The target was the type II toxin-antitoxin system HicB family antitoxin from Lysobacter.

Target sequence: MSAGYFAFVRRDESRRYVATLPDFPGSRVEAERLSDLAEAVRVLMREHAAEGGWPASTRLEKLPRQLEDHDGYWLMVEVGPPV

Starting nanobody, numbered sequentially along the chain: QLQLQESGPGLVKPSETLSLTCTVSGGSISSRGYITGWIRQPPGKGLEWIGHILDSLAIAYNPSLENRVTISVDTSKNQFSLKLSSVTAADTAVYYCARSPEEDDDLLQPDYRGQGTLVTVSS

In silico complex, binder last:
Amino acid sequence: MSAGYFAFVRRDESRRYVATLPDFPGSRVEAERLSDLAEAVRVLMREHAAEGGWPASTRLEKLPRQLEDHDGYWLMVEVGPPV
Amino acid sequence: QLQLQESGPGLVKPSETLSLTCTVSGGSISSRGYITGWIRQPPGKGLEWIGHILDSLAIAYNPSLENRVTISVDTSKNQFSLKLSSVTAADTAVYYCARSPEEDDDLLQPDYRGQGTLVTVSS
């Protein structure tokens, strides 16, 4: 089974995608394409887990409200193929 | 020739779960550079984005639907689904599955769209 985590995604002023992950505190990734962002998020998650294990995943309804003035959305990212 | 076809019940009772399936033929659900997912049009209103699947199979959700949406993918059947929980009359709409270049980011001007299926929420 693969692990799934939510990333909060918005665009910056340069139209790049920026993602932060509540279950991975301090995390931030950027990409020009949304598909590249999702893969960058997977890389970050695997690197974090290799050092300190997989954190508990937070369900969508329990995610913190983002207080940014910009529109954003939640992206569900699973890590690797199912086992 | 890529085609998208919605299927599912056209009548759903309030508080229940709306469930639809989109069957993709003539192409793959995940193609590089494209997003595929669900939009809807309530009677007399404009199109509303529900959520979509990236070519990497990550799934984006419209936060305005308040966590009521689940999108699932079955690549072996080349199908993807929508479940919308706790429906009310406000969820009555024509539902479309659709596909766009990922740069469009919301499916509201899709390259491909199904015929649409009316789902009525009524007691």

All structures and outcomes were computed rather than measured, with each effect judged by comparing predicted interfaces.

## Candidate 1: L54D

With L54D in place, predicted binding was far weaker than for the starting design, which remained the current lead. L54, in the binder's CDR2, had rested against target L34 and L75. The mutant could not be placed reliably, so its contacts were unknown, but a charged aspartate probably made a poor neighbor for two hydrophobic leucines.

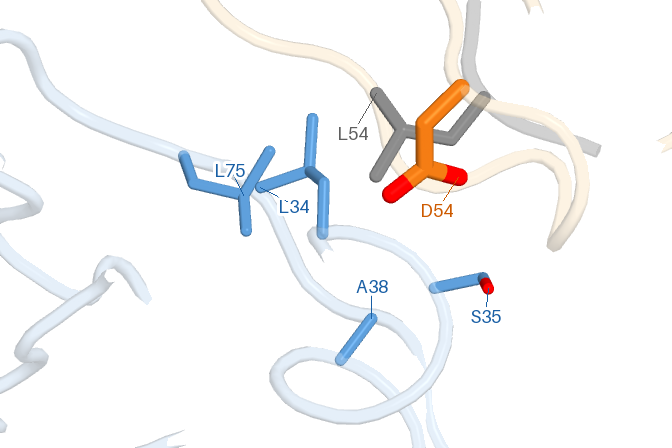
Binder L54D near target L34, S35, A38 and L75, with the old side chain gray, the new one orange and target residues blue. Dashes in these pictures mark polar contacts in a single prediction; only those that persist from model to model count as bonds in the text.

## Candidate 2: A60F

What A60F did was reduce predicted binding, and it was dropped. The small CDR2 alanine had packed against target Y73. Aromatic rings can stack favorably, but phenylalanine may have lacked room here; no dependable model of the complex emerged to check this.

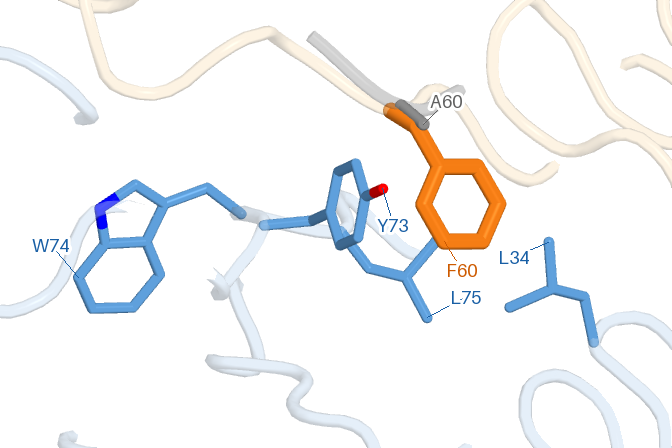
Binder A60F near target L34, Y73, W74 and L75.

## Candidate 3: L54F

Set against the current lead, L54F was inferior in predicted binding and was not kept. Phenylalanine preserved the hydrophobic character that suited target L34 and L75, so hydrophobicity alone seemed insufficient. The position of the ring remained uncertain.

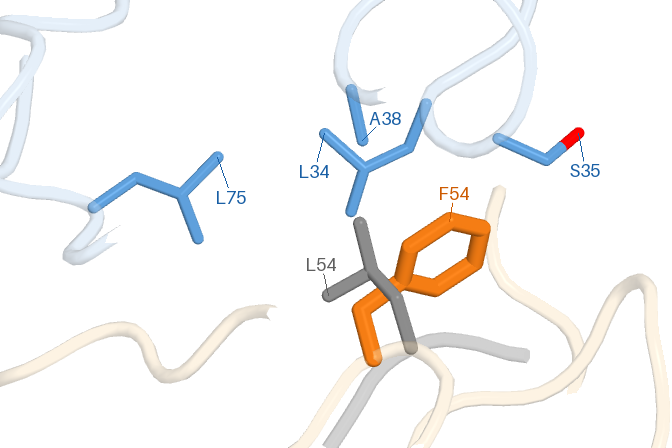
Binder L54F near target L34, S35, A38 and L75.

## Candidate 4: R32Q

With R32Q, modelled binding was stronger, and this candidate became the current lead. Neither side chain at this CDR1 position touched the target consistently. Elsewhere, binder D55 gained a salt bridge to target R42, and binder L57 gained packing and a backbone hydrogen bond with target E78. Binder L54 and S56 lost contacts with target L75 and R42, respectively. Removing a positive charge near target R33 may have eased repulsion.

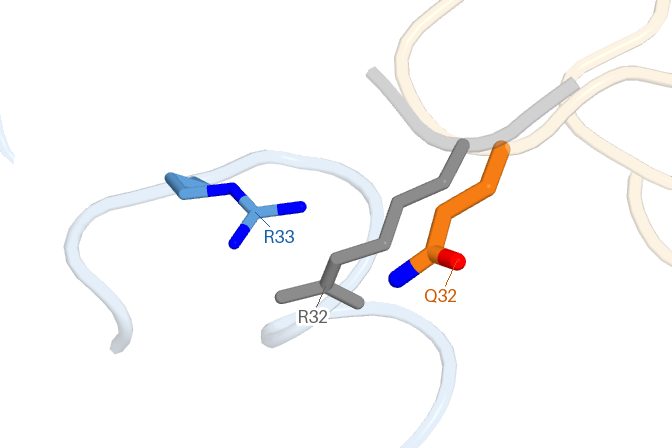
Binder R32Q near target R33.

## Candidate 5: L54F/D105Y

The effect of L54F/D105Y was to cut predicted binding sharply, and the pair was discarded. Binder L54 had touched target L34 and S35, while D105 in CDR3 had packed against target Y17 and hydrogen-bonded to Y73. No reliable arrangement was found for the mutant. L54F had already been unfavorable alone, so the share due to D105Y was unclear.

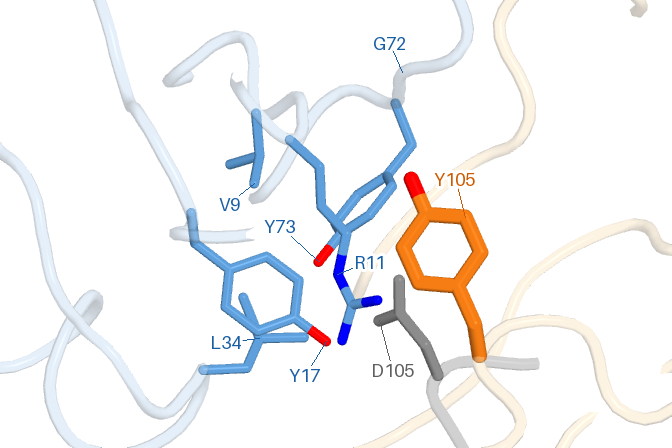
Binder D105Y near target R11, Y17, L34 and Y73.

## Candidate 6: A58Q/E102Y

Compared with the current lead, A58Q/E102Y was far inferior in computed binding and was dropped. A58 in CDR2 had leaned on target L75, and E102 in CDR3 had formed a salt bridge with target R33 and a hydrogen bond with S35. Losing that charge pair was a plausible cause, but the new contacts were unresolved and the two effects could not be separated.

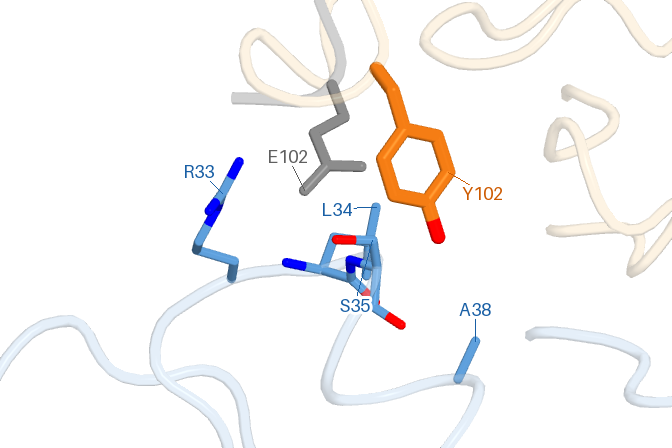
Binder E102Y near target R33, L34, S35 and A38.

## Candidate 7: D105E

With D105E in place, predicted binding was stronger, and the mutation joined R32Q in the current lead. Aspartate had packed against target Y17 and hydrogen-bonded to Y73. Glutamate made both kinds of contact with both tyrosines and added a salt bridge to target R11. Its extra methylene apparently carried the same charge within reach of more partners.

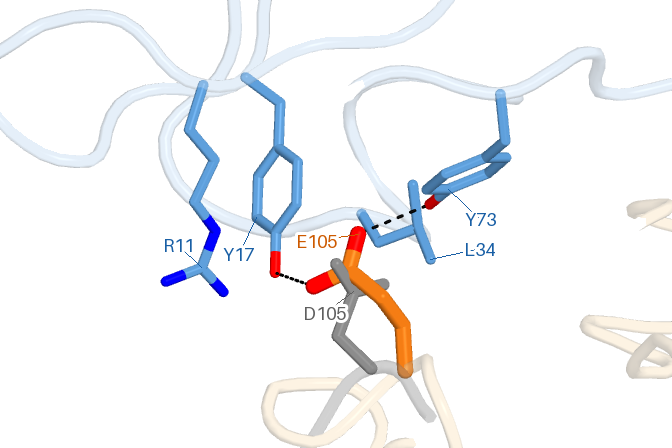
Binder D105E near target R11, Y17, L34 and Y73.

## Candidate 8: S30L

S30L lowered predicted binding and was not retained. Neither serine nor leucine at this CDR1 position engaged the target steadily, so the effect seemed indirect. The binder lost the D55 salt bridge to target R42, the L57 backbone bond to target E78 and the L54 contact with target S35. New contacts from binder S56 to target R42 and from binder A58 to target L75 apparently did not compensate.

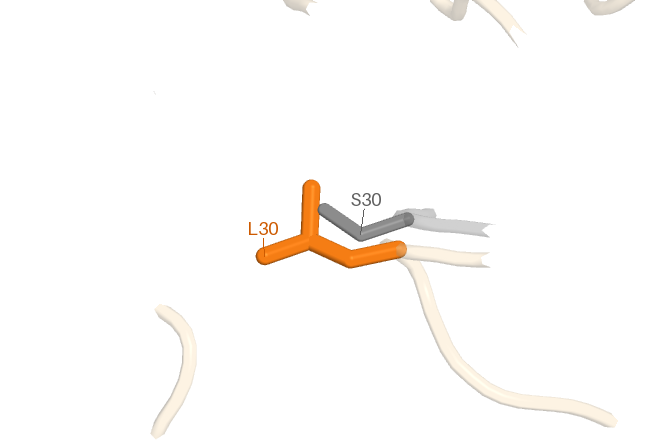
Binder S30L, with no target residue close enough to draw.

## Candidate 9: Q32D

Set beside the current lead, Q32D was indistinguishable in predicted binding, so Q32 stayed. Glutamine had only grazed target R33, whereas aspartate formed a salt bridge with it. Charged groups give up favorable interactions with water when they pair, which may have cancelled the gain.

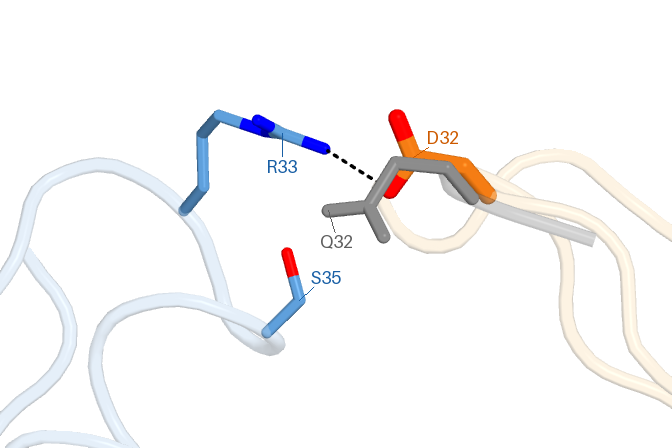
Binder Q32D near target R33 and S35.

## Candidate 10: L54F

With L54F added to R32Q/D105E, predicted binding was far weaker, and leucine was retained. It had nestled against target L34 and S35, while the phenylalanine variant again had no trustworthy placement. A broad, rigid ring possibly fitted this patch poorly.

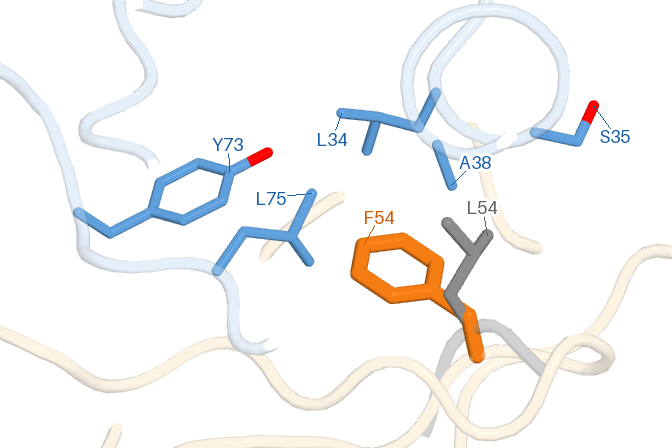
Binder L54F near target L34, S35, A38, Y73 and L75.

## Candidate 11: L54I

What L54I did was greatly reduce modelled binding, leaving the current lead unchanged. Isoleucine kept the contacts with target L34 and S35 and added L75. However, binder E102 lost a hydrogen bond to the backbone of target L34, and binder E105 lost its packing against target Y73. Branching closer to the backbone may have shifted the fit enough to disturb CDR3.

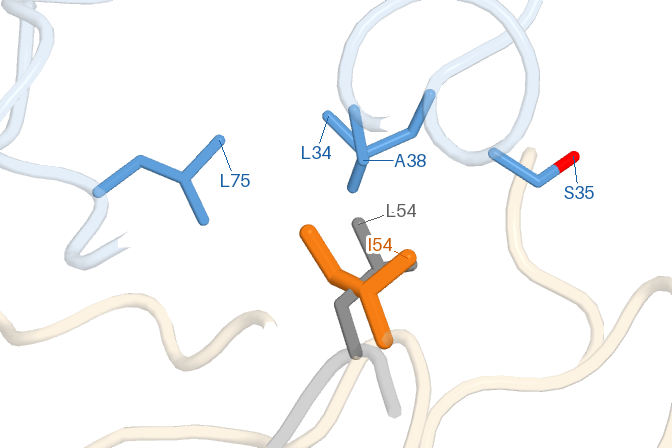
Binder L54I near target L34, S35, A38 and L75.

## Candidate 12: A60G/S100A

Against the current lead, A60G/S100A proved superior in predicted binding, and both mutations were carried forward. Binder A60 had packed against target Y73, while glycine merely brushed Y73, W74 and L75. Position 100 in CDR3 made no lasting contact either way. Binder E105 gained packing against target L34, and binder E102 lost its bond to that residue's backbone. These small changes did not clearly explain the gain, and neither mutation could be credited alone.

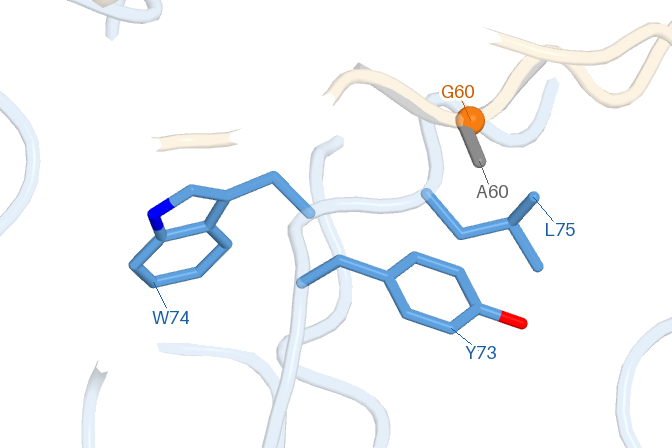
Binder A60G near target Y73, W74 and L75.

## Candidate 13: L57G

With L57G, expected binding was about the same, and the current lead stood. This CDR2 leucine had packed against target E78 and hydrogen-bonded through its backbone to R42 and E78; glycine held none of these. The binder's D55 salt bridge also disappeared, among other contacts. New packing of binder L54 and A58 against target L75, and of binder E66 against target L60, perhaps offset the losses.

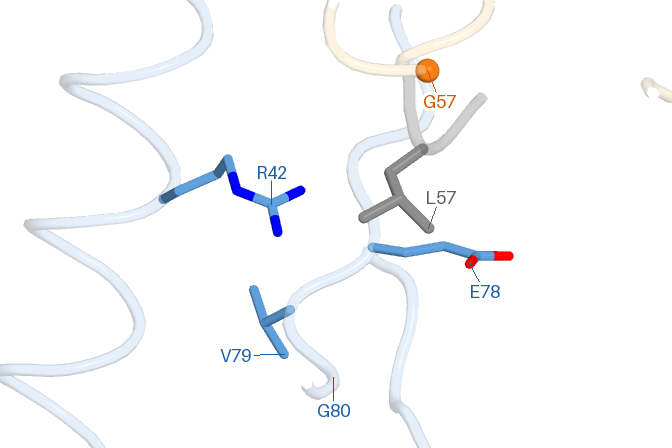
Binder L57G near target R42, E78, V79 and G80.

## Candidate 14: L54G/E105L

L54G/E105L reduced predicted binding steeply and was rejected. Glycine removed the side chain that had met target L34 and S35, and leucine removed the carboxylate that had bonded to target R11, Y17 and Y73. The complex could not be modelled with confidence, and either mutation might have contributed.

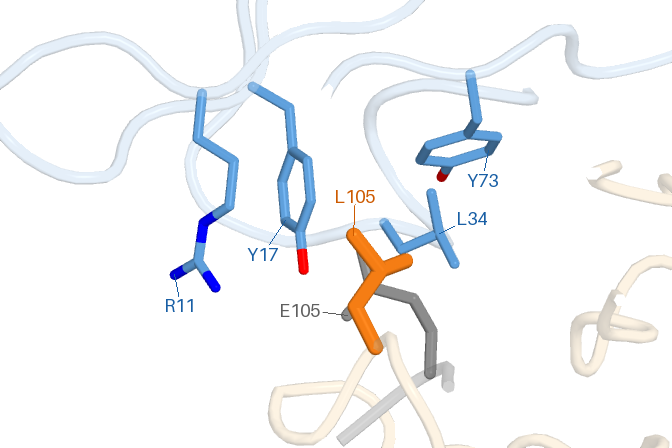
Binder E105L near target R11, Y17, L34 and Y73.

## Candidate 15: E105P

The E105P variant could not be told apart from the current lead in predicted binding, so glutamate stayed. Proline kept only the packing against target L34, giving up R11, Y17 and Y73. Among other shifts, binder H52 gained a hydrogen bond to target Y73, and binder E102 gained one to the backbone of target S35. These, or a stiffer loop, may have compensated, so a charge here seemed dispensable.

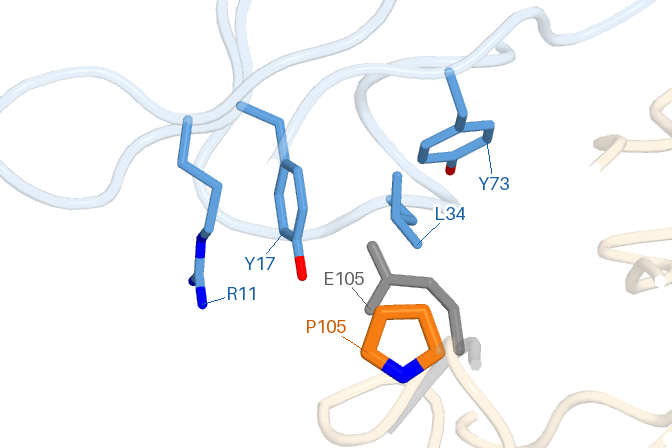
Binder E105P near target R11, Y17, L34 and Y73.

## Candidate 16: L54F

With L54F in the background that now included A60G/S100A, computed binding was weaker, and the mutation was dropped. The ring touched target A38 and L75 as well as L34 and S35, but binder L57 lost its backbone hydrogen bond to target R42. The extra packing possibly came at the cost of displacing neighboring CDR2 residues.

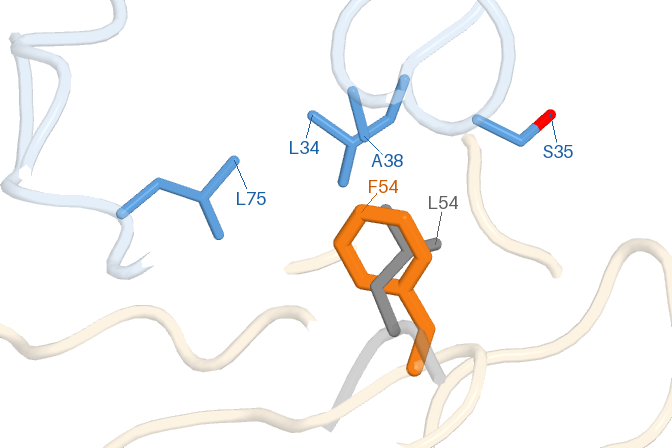
Binder L54F near target L34, S35, A38 and L75.

## Candidate 17: G60V

The effect of G60V was a large fall in predicted binding, so glycine remained. Valine pressed against target Y73, which glycine had only skimmed, but binder H52 lost its own contact with that ring. Binder L57 and E103 also lost backbone hydrogen bonds to target R42 and R11, respectively, although binder Y61 gained packing against target L60. Together with A60F, this suggested little room at position 60.

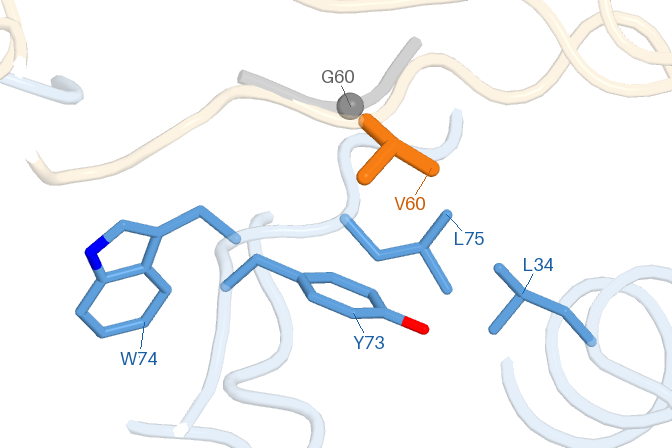
Binder G60V near target L34, Y73, W74 and L75.

## Candidate 18: A58S/G60A

Weighed against the current lead, A58S/G60A was about equal in predicted binding and was not adopted. Both positions had touched the target only lightly. Now binder S58 hydrogen-bonded to target R42 and packed against L75, and binder A60 met target Y73. Binder L57 traded its hydrogen bond to target R42 for packing, and binder E105 left target L34, so gains and losses may have balanced.

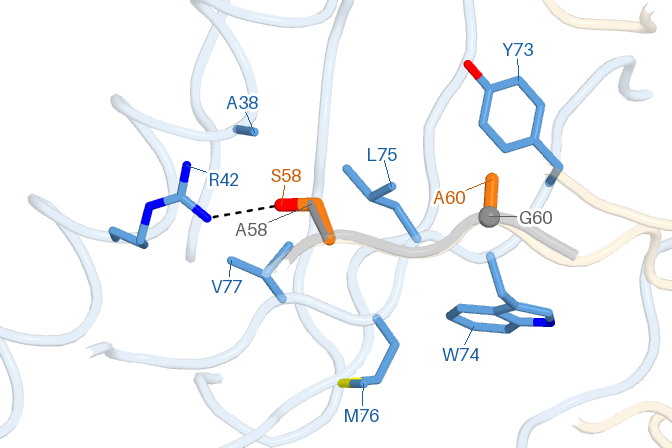
Binder A58S/G60A near target R42, Y73, W74, L75, M76 and V77.

## Candidate 19: E102Y

With E102Y alone, predicted binding was far weaker, and the current lead was kept. The salt bridge to target R33 and hydrogen bond to S35 gave way to simple packing against S35. Binder E103 and E105 also lost their bonds to target R11, suggesting that E102 had helped to position this stretch of CDR3.

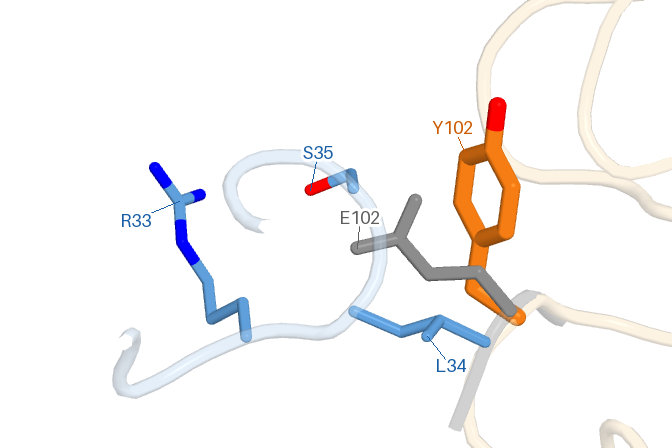
Binder E102Y near target R33, L34 and S35.

## What the predictions favored

The best design carried R32Q/A60G/S100A/D105E. Its predicted binding was far stronger than that of the starting nanobody, and its interface was modelled with moderate confidence.

Final sequence: QLQLQESGPGLVKPSETLSLTCTVSGGSISSQGYITGWIRQPPGKGLEWIGHILDSLAIGYNPSLENRVTISVDTSKNQFSLKLSSVTAADTAVYYCARAPEEDEDLLQPDYRGQGTLVTVSS

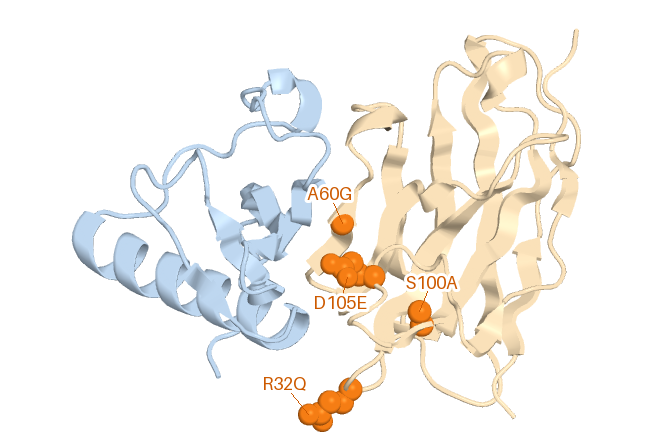
The whole final complex, with the target pale blue, the binder pale orange and side chains that differ from the start as orange spheres.

The predictions favored a binder that laid CDR2 along a target strand, with binder L57, I59 and Y61 pairing backbone to backbone with target E78, M76 and W74, although the first pairing could be spared. Binder W49, H52 and P63 gathered around target Y73, and binder D55 paired with target R42. Of these positions, only 57 was tested by mutation.

The clearest preferences in the binder were for leucine at 54 against target L34 and S35, glycine or alanine at 60 beside target Y73, and glutamate at 102 facing target R33. At binder position 105, glutamate did better than aspartate, and proline did about as well as glutamate. At 32, a neutral or acidic side chain was preferred to arginine.

The changes to avoid were aspartate, phenylalanine or isoleucine at 54, bulk at 60, tyrosine at 102 and leucine at 30. Overall, the predictions favored side chains that let CDR2 and CDR3 fit the target together over those that merely added contacts of their own.